Mutations in a minibinder against a gammaproteobacterial glycoside hydrolase

A surface isoleucine, cradled by the first helix of a 63-residue minibinder, marked the site on the target, a glycoside hydrolase family protein from Gammaproteobacteria.

Target sequence: MANRKKLKQLIALHEGLKLTPYRCPSNKLTIGYGRNLEDNGILKSEADLMMANDIDAAEHELAANVPCYQSLCQVRKAVLIDMSYNMGWPTLSKFKRFFAALNDENYSEAAAEMLDSRWADQVKIRAVRLALMMDTGQWPEDL

Starting binder: MSESEREFEEYVLLLRLIIKRFPGERSGKRSVFIKKFERIAKLDLSEDFLRKFRKIRKELLRQ

Predicted starting complex, target first:
């Protein structure tokens, strides 16, 4: 087999690297080292890596911005991560009454605040599942 | 089963889990949580499915 390191360098030289989508000369949605997303998409292994990185980023941001984060049980941490993953920290940070309840360790009130939000209206059953997890501190039985 | 039937079954499953979490009406928490859950169900379910959901809710709360 050819020297894979040199081959990667050669392909990177010819294709360049773009970390945001662009249109190639054939008008195909493209990213990375010339990956045609329209025809090829991504592999499951690539999607899994992206999700792992996005979870880590969300958790890092929560740990930096939510004073009570480290004291939460694993399930309640997962609720915050899922919410931030979905809406982003800038949007989640606006949930003032939710975080006030969290800081008071009033998880029933925190769950109620989640369900009163515009976000809950948009994500529907996802919000109910997360609110139940927030209230109980337990993973859903159907997982 | 249709997509709407699958979604309805998820609502019923979650309703059962909520009622199991709060057996009886100790602090009013069950009533408040179910009320907020039903608001979301009204946004999402058809009128026919919402009627069935409410019937199941009544039956489960009597137990």
């Amino acid at each position: 087999m050819a020297n894979r390191k040199k081959l990667k360098q050669l392909i990177a030289l010819h294709e360049g690297l773009k970390l945001t989508p662009y249109r190639c000369p054939s008008n195909k949605l493209t990213i990375g080292y010339g990956r045609n997303l329209e025809d090829n998409g991504i592999l499951k292994s690539e999607a899994d890596l992206m999700m792992a990185n996005d979870i880590d980023a969300a958790e890092h941001e929560l740990a930096a911005n939510v004073p009570c984060y480290q004291s939460l049980c694993q399930v309640r941490k997962a609720v915050l991560i899922d919410m931030s993953y979905n809406m982003g920290w800038p949007t989640l940070s606006k949930f003032k009454r939710f975080f006030a309840a969290l800081n008071d360790e009033n998880y029933s009130e925190a769950a109620a605040e989640m369900l009163d939000s515009r976000w809950a209206d948009q994500v529907k059953i996802r919000a109910v599942r997360l609110a139940l997890m927030m209230d109980t501190g337990q993973w859903p039985e159907d997982l | 089963m249709s997509e709407s039937e699958r979604e309805f079954e998820e609502y019923v499953l979650l309703l059962r889990l909520i009622i199991k979490r709060f057996p009886g009406e100790r602090s009013g928490k069950r009533s408040v949580f179910i009320k907020k859950f039903e608001r979301i169900a009204k946004l999402d379910l058809s009128e026919d499915f919402l009627r069935k959901f409410r019937k199941i809710r009544k039956e489960l709360l009597r137990q």

All structures and binding outcomes were computed predictions, with no experiment behind them. The binder's first helix lay against target Ile125, Val128 and Leu132, while its second covered Ala111, Leu115 and Ala131. Charged target residues, including Asp121, Lys124, Arg129 and Asp135, bordered this nonpolar patch. Each candidate was made by mutating the best binder so far, called the template.

Candidate 1. Introduced into the starting binder, Arg21Lys was a large setback for predicted binding. Arg21, on the first helix, had formed a salt bridge with target Asp135 and rested against Thr136. The variant could not be placed reliably despite keeping the charge, suggesting that arginine's reach or branched tip mattered.

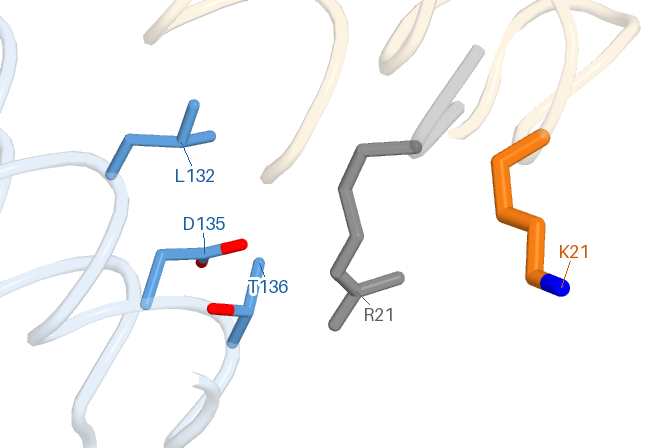
Arg21Lys overlaid on the template's pose, with the old side chain gray, the new one orange, and target Leu132, Asp135 and Thr136 blue. Here and below, any dashes link polar atoms that lie close in one sampled model; a bond that most other predictions lack is treated as absent in the text.

Candidate 2. With Ile40Ser and Leu43Glu, predicted binding went down. On the second helix, Ile40 had touched target Leu115, Lys124 and Val128, and Leu43 had touched Asp121. No dependable pose emerged. Lost nonpolar contact or charge repulsion may have contributed, but the two mutations were not separated.

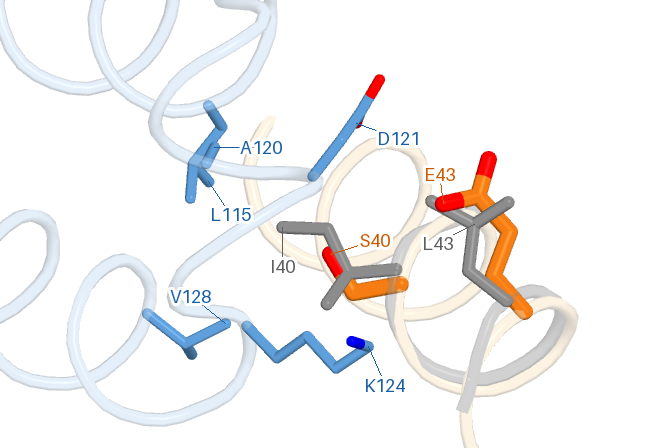
Ile40Ser and Leu43Glu overlaid on the template's pose, near target Leu115, Asp121, Lys124 and Val128.

Candidate 3. Glu10Val and Lys20Met made for a worse predicted binder. Val10 still met target Ile125 but lost glutamate's salt bridge to Arg129. Farther along the first helix, Lys20 had grazed target Glu141, whereas Met20 made no lasting contact. The missing bridge seemed the likelier cause.

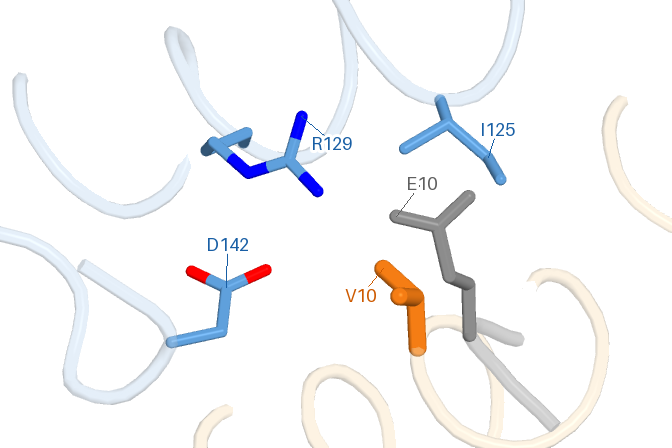
Glu10Val beside target Ile125, Arg129 and Asp142.

Candidate 4. The Leu17Glu and Leu43Glu variant was predicted to enhance affinity greatly. Leu17, on the first helix, had only brushed target Leu132. Glu17 lay against Leu132 and Glu141 and hydrogen-bonded to the Glu141 backbone, which plausibly outweighed the closeness of two negative charges. Glu43 gave up contact with target Asp121 and skimmed Lys124, while binder Lys36 switched its salt bridge from target Asp116 to Asp121. Both mutations entered the template, and neither could be credited alone.

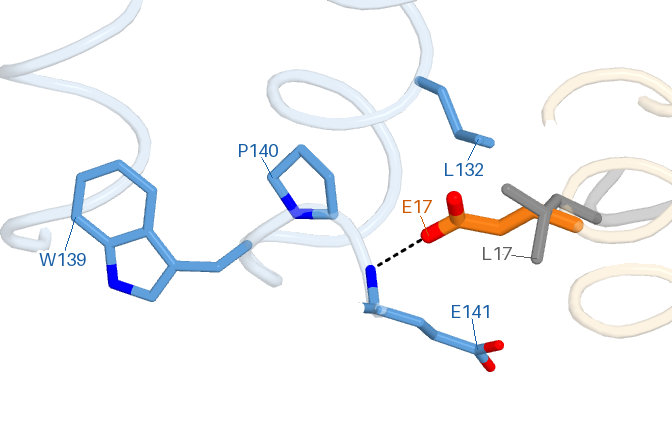
Leu17Glu beside target Leu132, Trp139, Pro140 and Glu141.

Candidate 5. Introduced together, Glu17Arg, Lys36Glu and Asp44Tyr were a severe setback for modelled binding. They replaced the side chains that had bonded to the target's Glu141 backbone and paired with Asp121 and Lys124, respectively. The complex became uncertain, perhaps because the charges no longer matched across the interface.

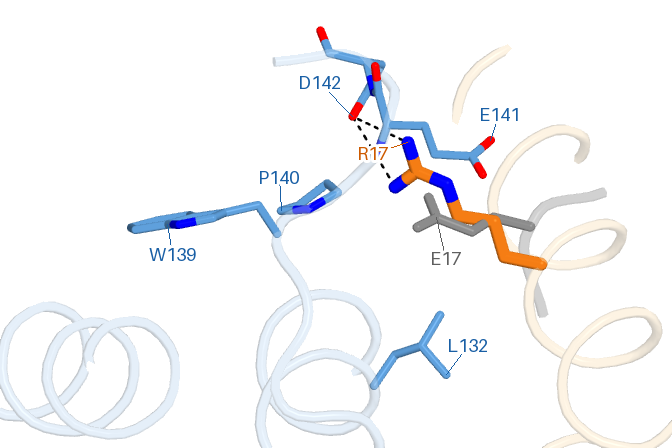
Glu17Arg with target Leu132 and the stretch from Trp139 to Asp142.

Candidate 6. With Phe33Arg, predicted binding fell sharply. Phe33 had projected from the second helix onto target Leu115, Ala131, Leu132 and Asp135. The variant found no convincing position, probably because this largely nonpolar surface could not compensate for burying a charge.

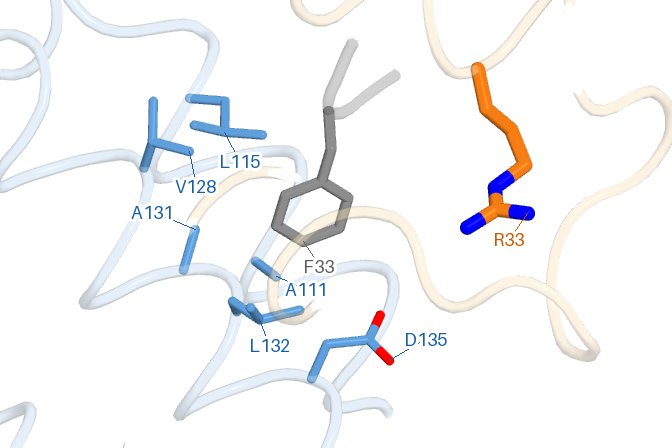
Phe33Arg overlaid on the template's pose, among target Leu115, Ala131, Leu132 and Asp135.

Candidate 7. Against the target, Tyr11Phe and Leu14Phe made for a much worse predicted binder. Both first-helix positions kept contact with target Ile125, but Phe14 lost leucine's contact with Val128. A rigid ring may have fitted poorly there, although loss of the Tyr11 hydroxyl could also have mattered.

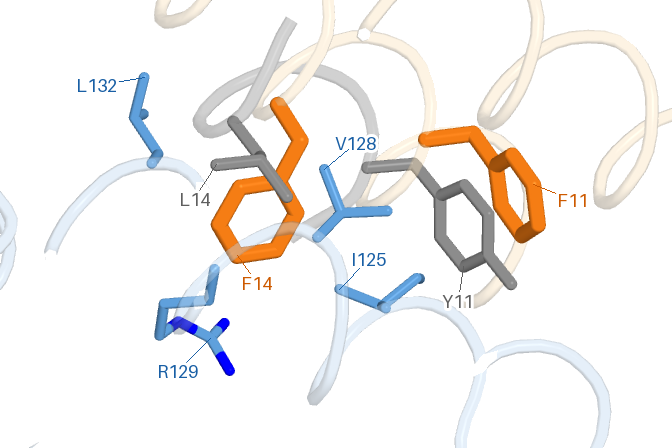
Leu14Phe and Tyr11Phe beside target Ile125, Val128, Arg129 and Leu132.

Candidate 8. The Leu13Arg, Glu17Pro and Arg21Gln variant was computed to reduce affinity greatly. Arg13 gained a salt bridge to target Asp142, but Pro17 lost the bond to the Glu141 backbone and may have distorted the first helix. Arg21 had by then been hydrogen-bonding to target Gln138 and the Trp139 backbone, whereas Gln21 bonded to Asp135. A weaker hold on the target's loop was a plausible explanation.

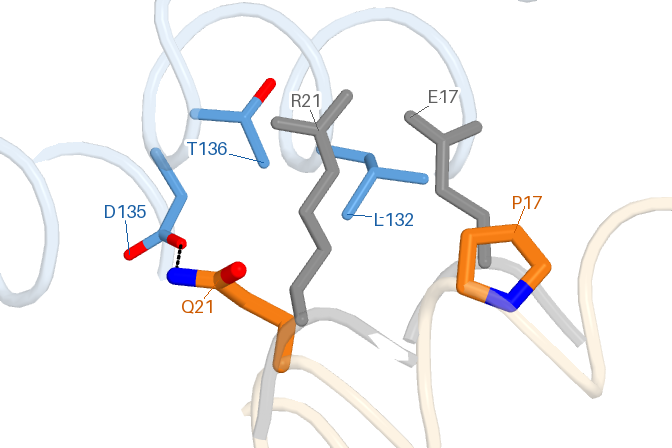
Arg21Gln and Glu17Pro near target Leu132, Asp135 and Thr136, with the template overlaid on the new pose.

Candidate 9. Introduced alone, Phe37Leu was an improvement for predicted binding. Phe37, on the second helix, had pressed against target Ile125 and Val128, which Leu37 touched only lightly. Binder Lys29 also gained contact with target Asp135. The contacts did not clearly explain the gain, though a smaller side chain may have let the helix settle. Leu37 was carried forward.

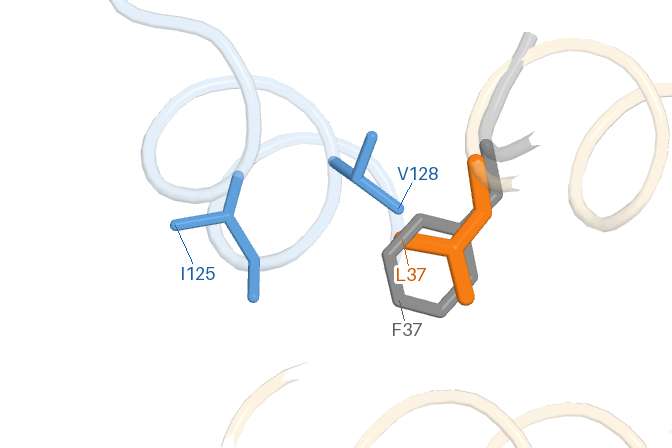
Phe37Leu beside target Ile125 and Val128.

Candidate 10. With Lys20Arg, Phe22Leu and Lys29Arg, predicted binding went up. Arg20 and Arg29 preserved the salt bridges to target Glu141 and Asp135, respectively. Leu22, in the binder's loop, kept contact with target Leu132 but left Asp135, and binder Arg21 traded contacts with Leu132 and Thr136 for one with Glu141. No single change accounted for the gain, and all three mutations joined the template.

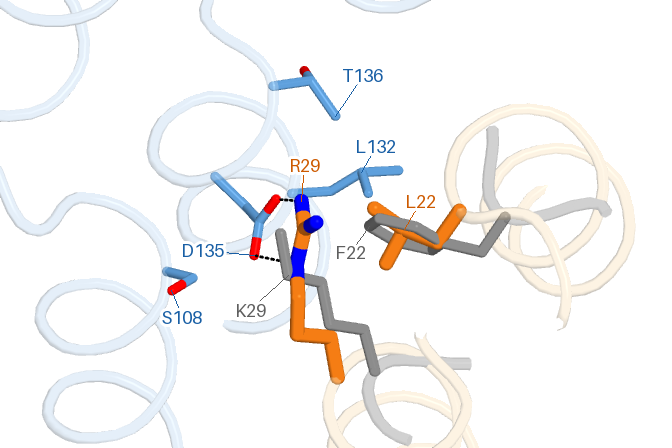
Phe22Leu and Lys29Arg near target Ser108, Leu132, Asp135 and Thr136.

Candidate 11. Leu37Glu made for a far worse predicted binder. Leu37 had rested on target Val128, and the variant had no reliable pose. A carboxylate facing valine would likely have shed water without gaining a polar partner.

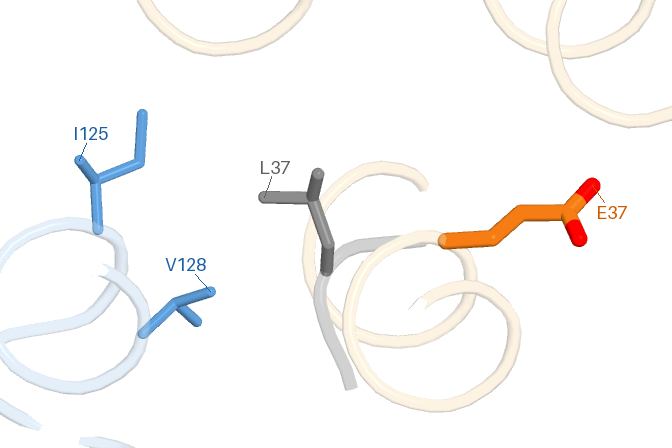
Leu37Glu overlaid on the template's pose, beside target Ile125 and Val128.

Candidate 12. The Arg21Lys, Leu37Gln and Ile40Glu variant greatly reduced expected affinity. Arg21 had bonded to target Gln138, Glu141 and the Trp139 backbone, while Leu37 and Ile40 had met Val128 and Lys124. The binder's placement became doubtful. Arg21Lys had already been harmful alone, and a polar residue at position 37 may have added to the cost.

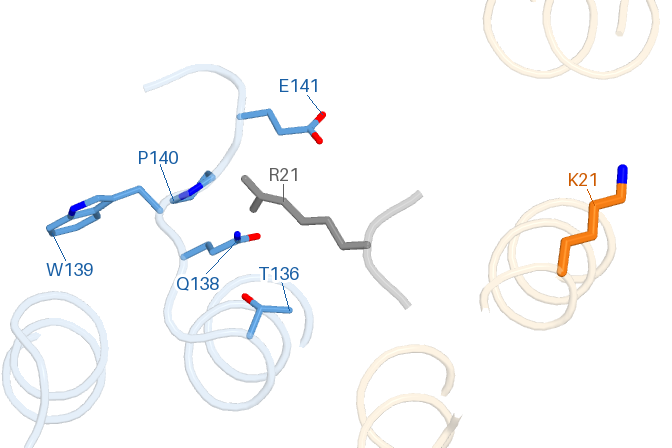
Arg21Lys overlaid on the template's pose, near target Gln138, Trp139 and Glu141.

Candidate 13. Introduced together, Glu10Arg, Glu17Ala and Phe33Trp were a major setback for predicted binding. Arg10 replaced the salt bridge to target Arg129 with a like charge, and Ala17 lost the bond to the Glu141 backbone. Trp33 kept phenylalanine's contacts and added target Ala111, but binder Lys36 lost its bridge to Asp121. The extra aromatic surface apparently did not offset the lost polar bonds.

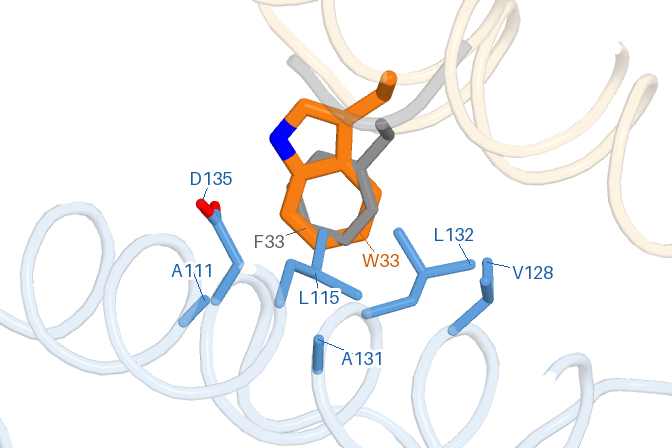
Phe33Trp among target Ala111, Leu115, Ala131, Leu132 and Asp135.

Candidate 14. With Val32Ala and Leu37Val, predicted binding stayed about the same. Val32 had scarcely reached target Leu115, so alanine gave up little, and Val37 maintained the nonpolar contact with Val128. Binder Lys36 exchanged its bonds to target Leu115 and Asp121 for contacts with Ala112 and Asp116. The template was retained.

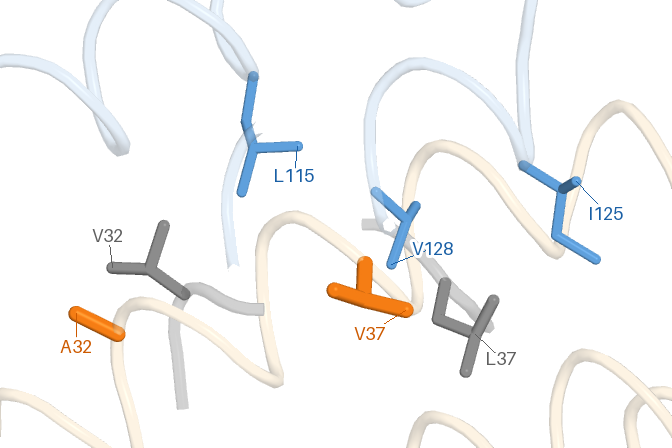
Leu37Val and Val32Ala near target Leu115, Ile125 and Val128.

Candidate 15. Ser31Ala and Arg39Lys made for an essentially unchanged binder in the predictions. Neither second-helix position had steadily engaged the target in the template. Ala31 stayed clear, while Lys39 gained a salt bridge to target Asp121, perhaps adding little because binder Lys36 already paired with it. Neither mutation was kept.

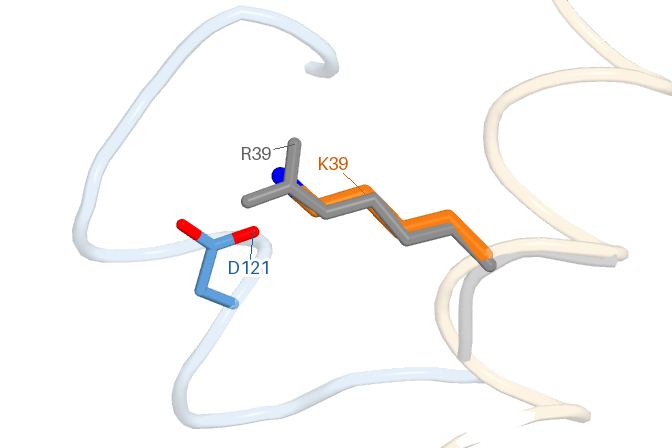
Arg39Lys beside target Asp121.

Candidate 16. The Leu37Glu and Asp44Ser variant was predicted to reduce affinity steeply. It removed the leucine facing target Val128 and the aspartate paired with Lys124, leaving no trustworthy pose. Leu37Glu had caused a large drop alone, so the cost of Ser44 remained unknown.

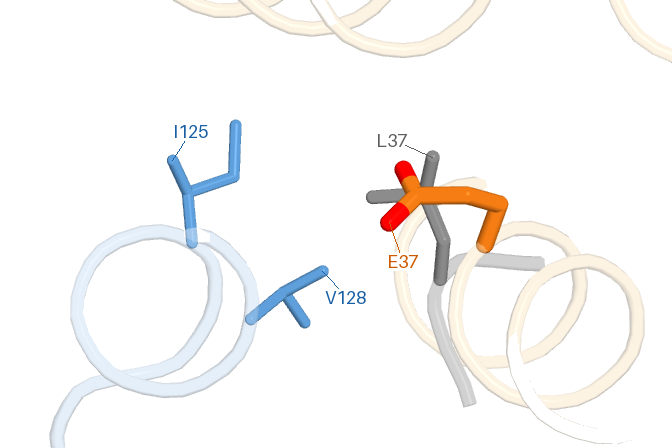
Leu37Glu superimposed on the template's pose, with target Ile125 and Val128.

Candidate 17. Introduced as a pair, Leu13Ala and Ile40Ser were roughly neutral for modelled binding. Position 13 made no persistent contact before or after, and Ser40 still met target Lys124. Ile40 no longer touched target Leu115 or Val128 in this template, which may explain the contrast with candidate 2. The template stayed as it was.

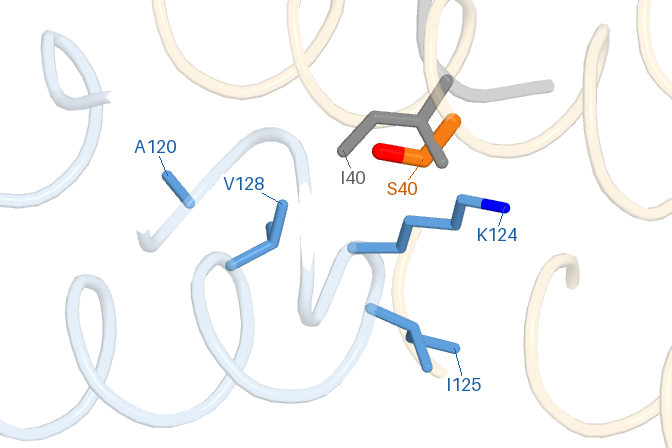
Ile40Ser near target Ala120, Lys124, Ile125 and Val128.

Candidate 18. With Arg29Lys and Lys36Arg, predicted binding went down. Lys29 gained a hydrogen bond to target Ser108 but lost the salt bridge to Asp135. Arg36 reproduced lysine's contacts with target Leu115 and Asp121, while binder Leu37 lost contact with Val128. Either loss might have explained the decline, which came with no change in charge.

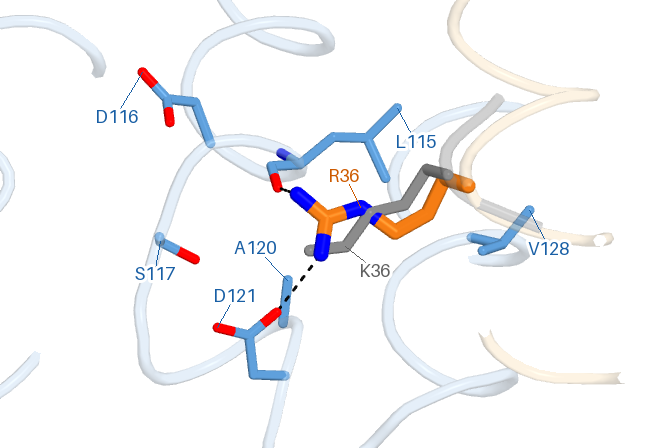
Lys36Arg near target Leu115, Asp116, Ala120 and Asp121.

Candidate 19. Arg21Lys, Phe33His and Asp44Val made for a much worse predicted binder. The original residues had engaged, respectively, the target's loop around Gln138, the patch around Leu115 and Ala131, and Lys124. No credible pose remained. Lys21 may have been enough to cause this, though a more polar ring and a lost salt bridge could have contributed.

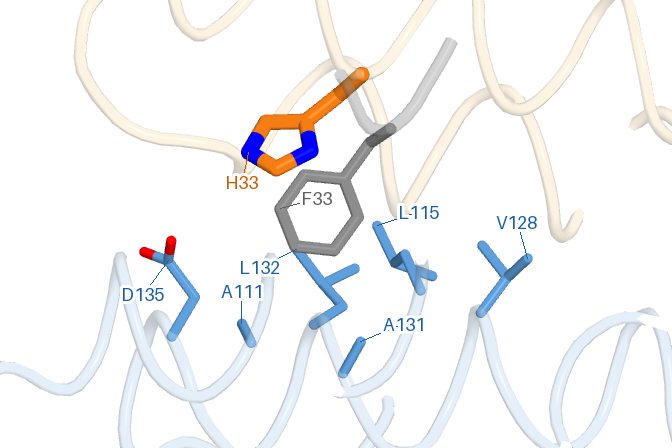
Phe33His overlaid on the template's pose, among target Leu115, Ala131, Leu132 and Asp135.

Candidate 10 was the best design overall, with a confidently modelled interface and far better predicted binding than the start. It carried Leu17Glu, Lys20Arg, Phe22Leu, Lys29Arg, Phe37Leu and Leu43Glu.

Final binder: MSESEREFEEYVLLLREIIRRLPGERSGRRSVFIKKLERIAKEDLSEDFLRKFRKIRKELLRQ

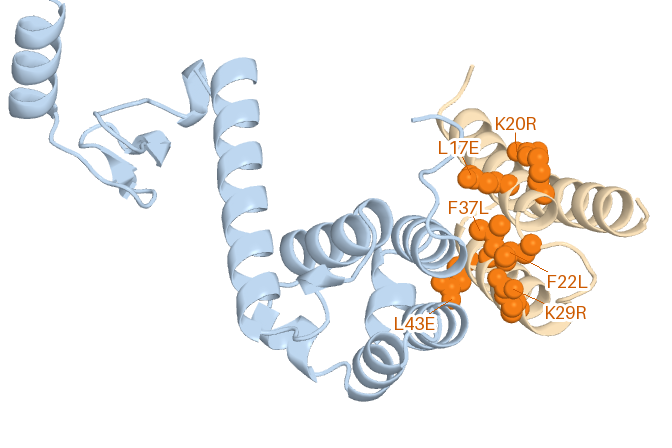
The final complex, with the target pale blue, the binder pale orange and the side chains that differ from the start as orange spheres.

The predictions favored a nonpolar center on the binder: Phe33 against target Leu115, Ala131 and Leu132, Leu14 and a modest aliphatic residue at position 37 against Val128, Ile18 and Leu22 against Leu132, and Tyr11 against Ile125. Around it, they favored binder Glu17, Arg20 and Arg21 along the target's loop from Gln138 to Glu141, with Glu10 facing Arg129 and Arg29 facing Asp135. Binder Lys36 and Asp44 completed the rim opposite target Asp121 and Lys124, although their separate value was not established. Binder positions 13, 31, 32, 39 and 40 tolerated smaller side chains in the final template.

The changes most clearly disfavored were lysine at binder position 21, arginine at 33 and glutamate at 37, each of which sharply lowered predicted binding alone. Combinations that removed the glutamate at 10 or 17, or placed a ring at 14, also fared poorly. Overall, the predictions favored keeping charge off the nonpolar patch and matching both the charge and the reach of the side chains around it.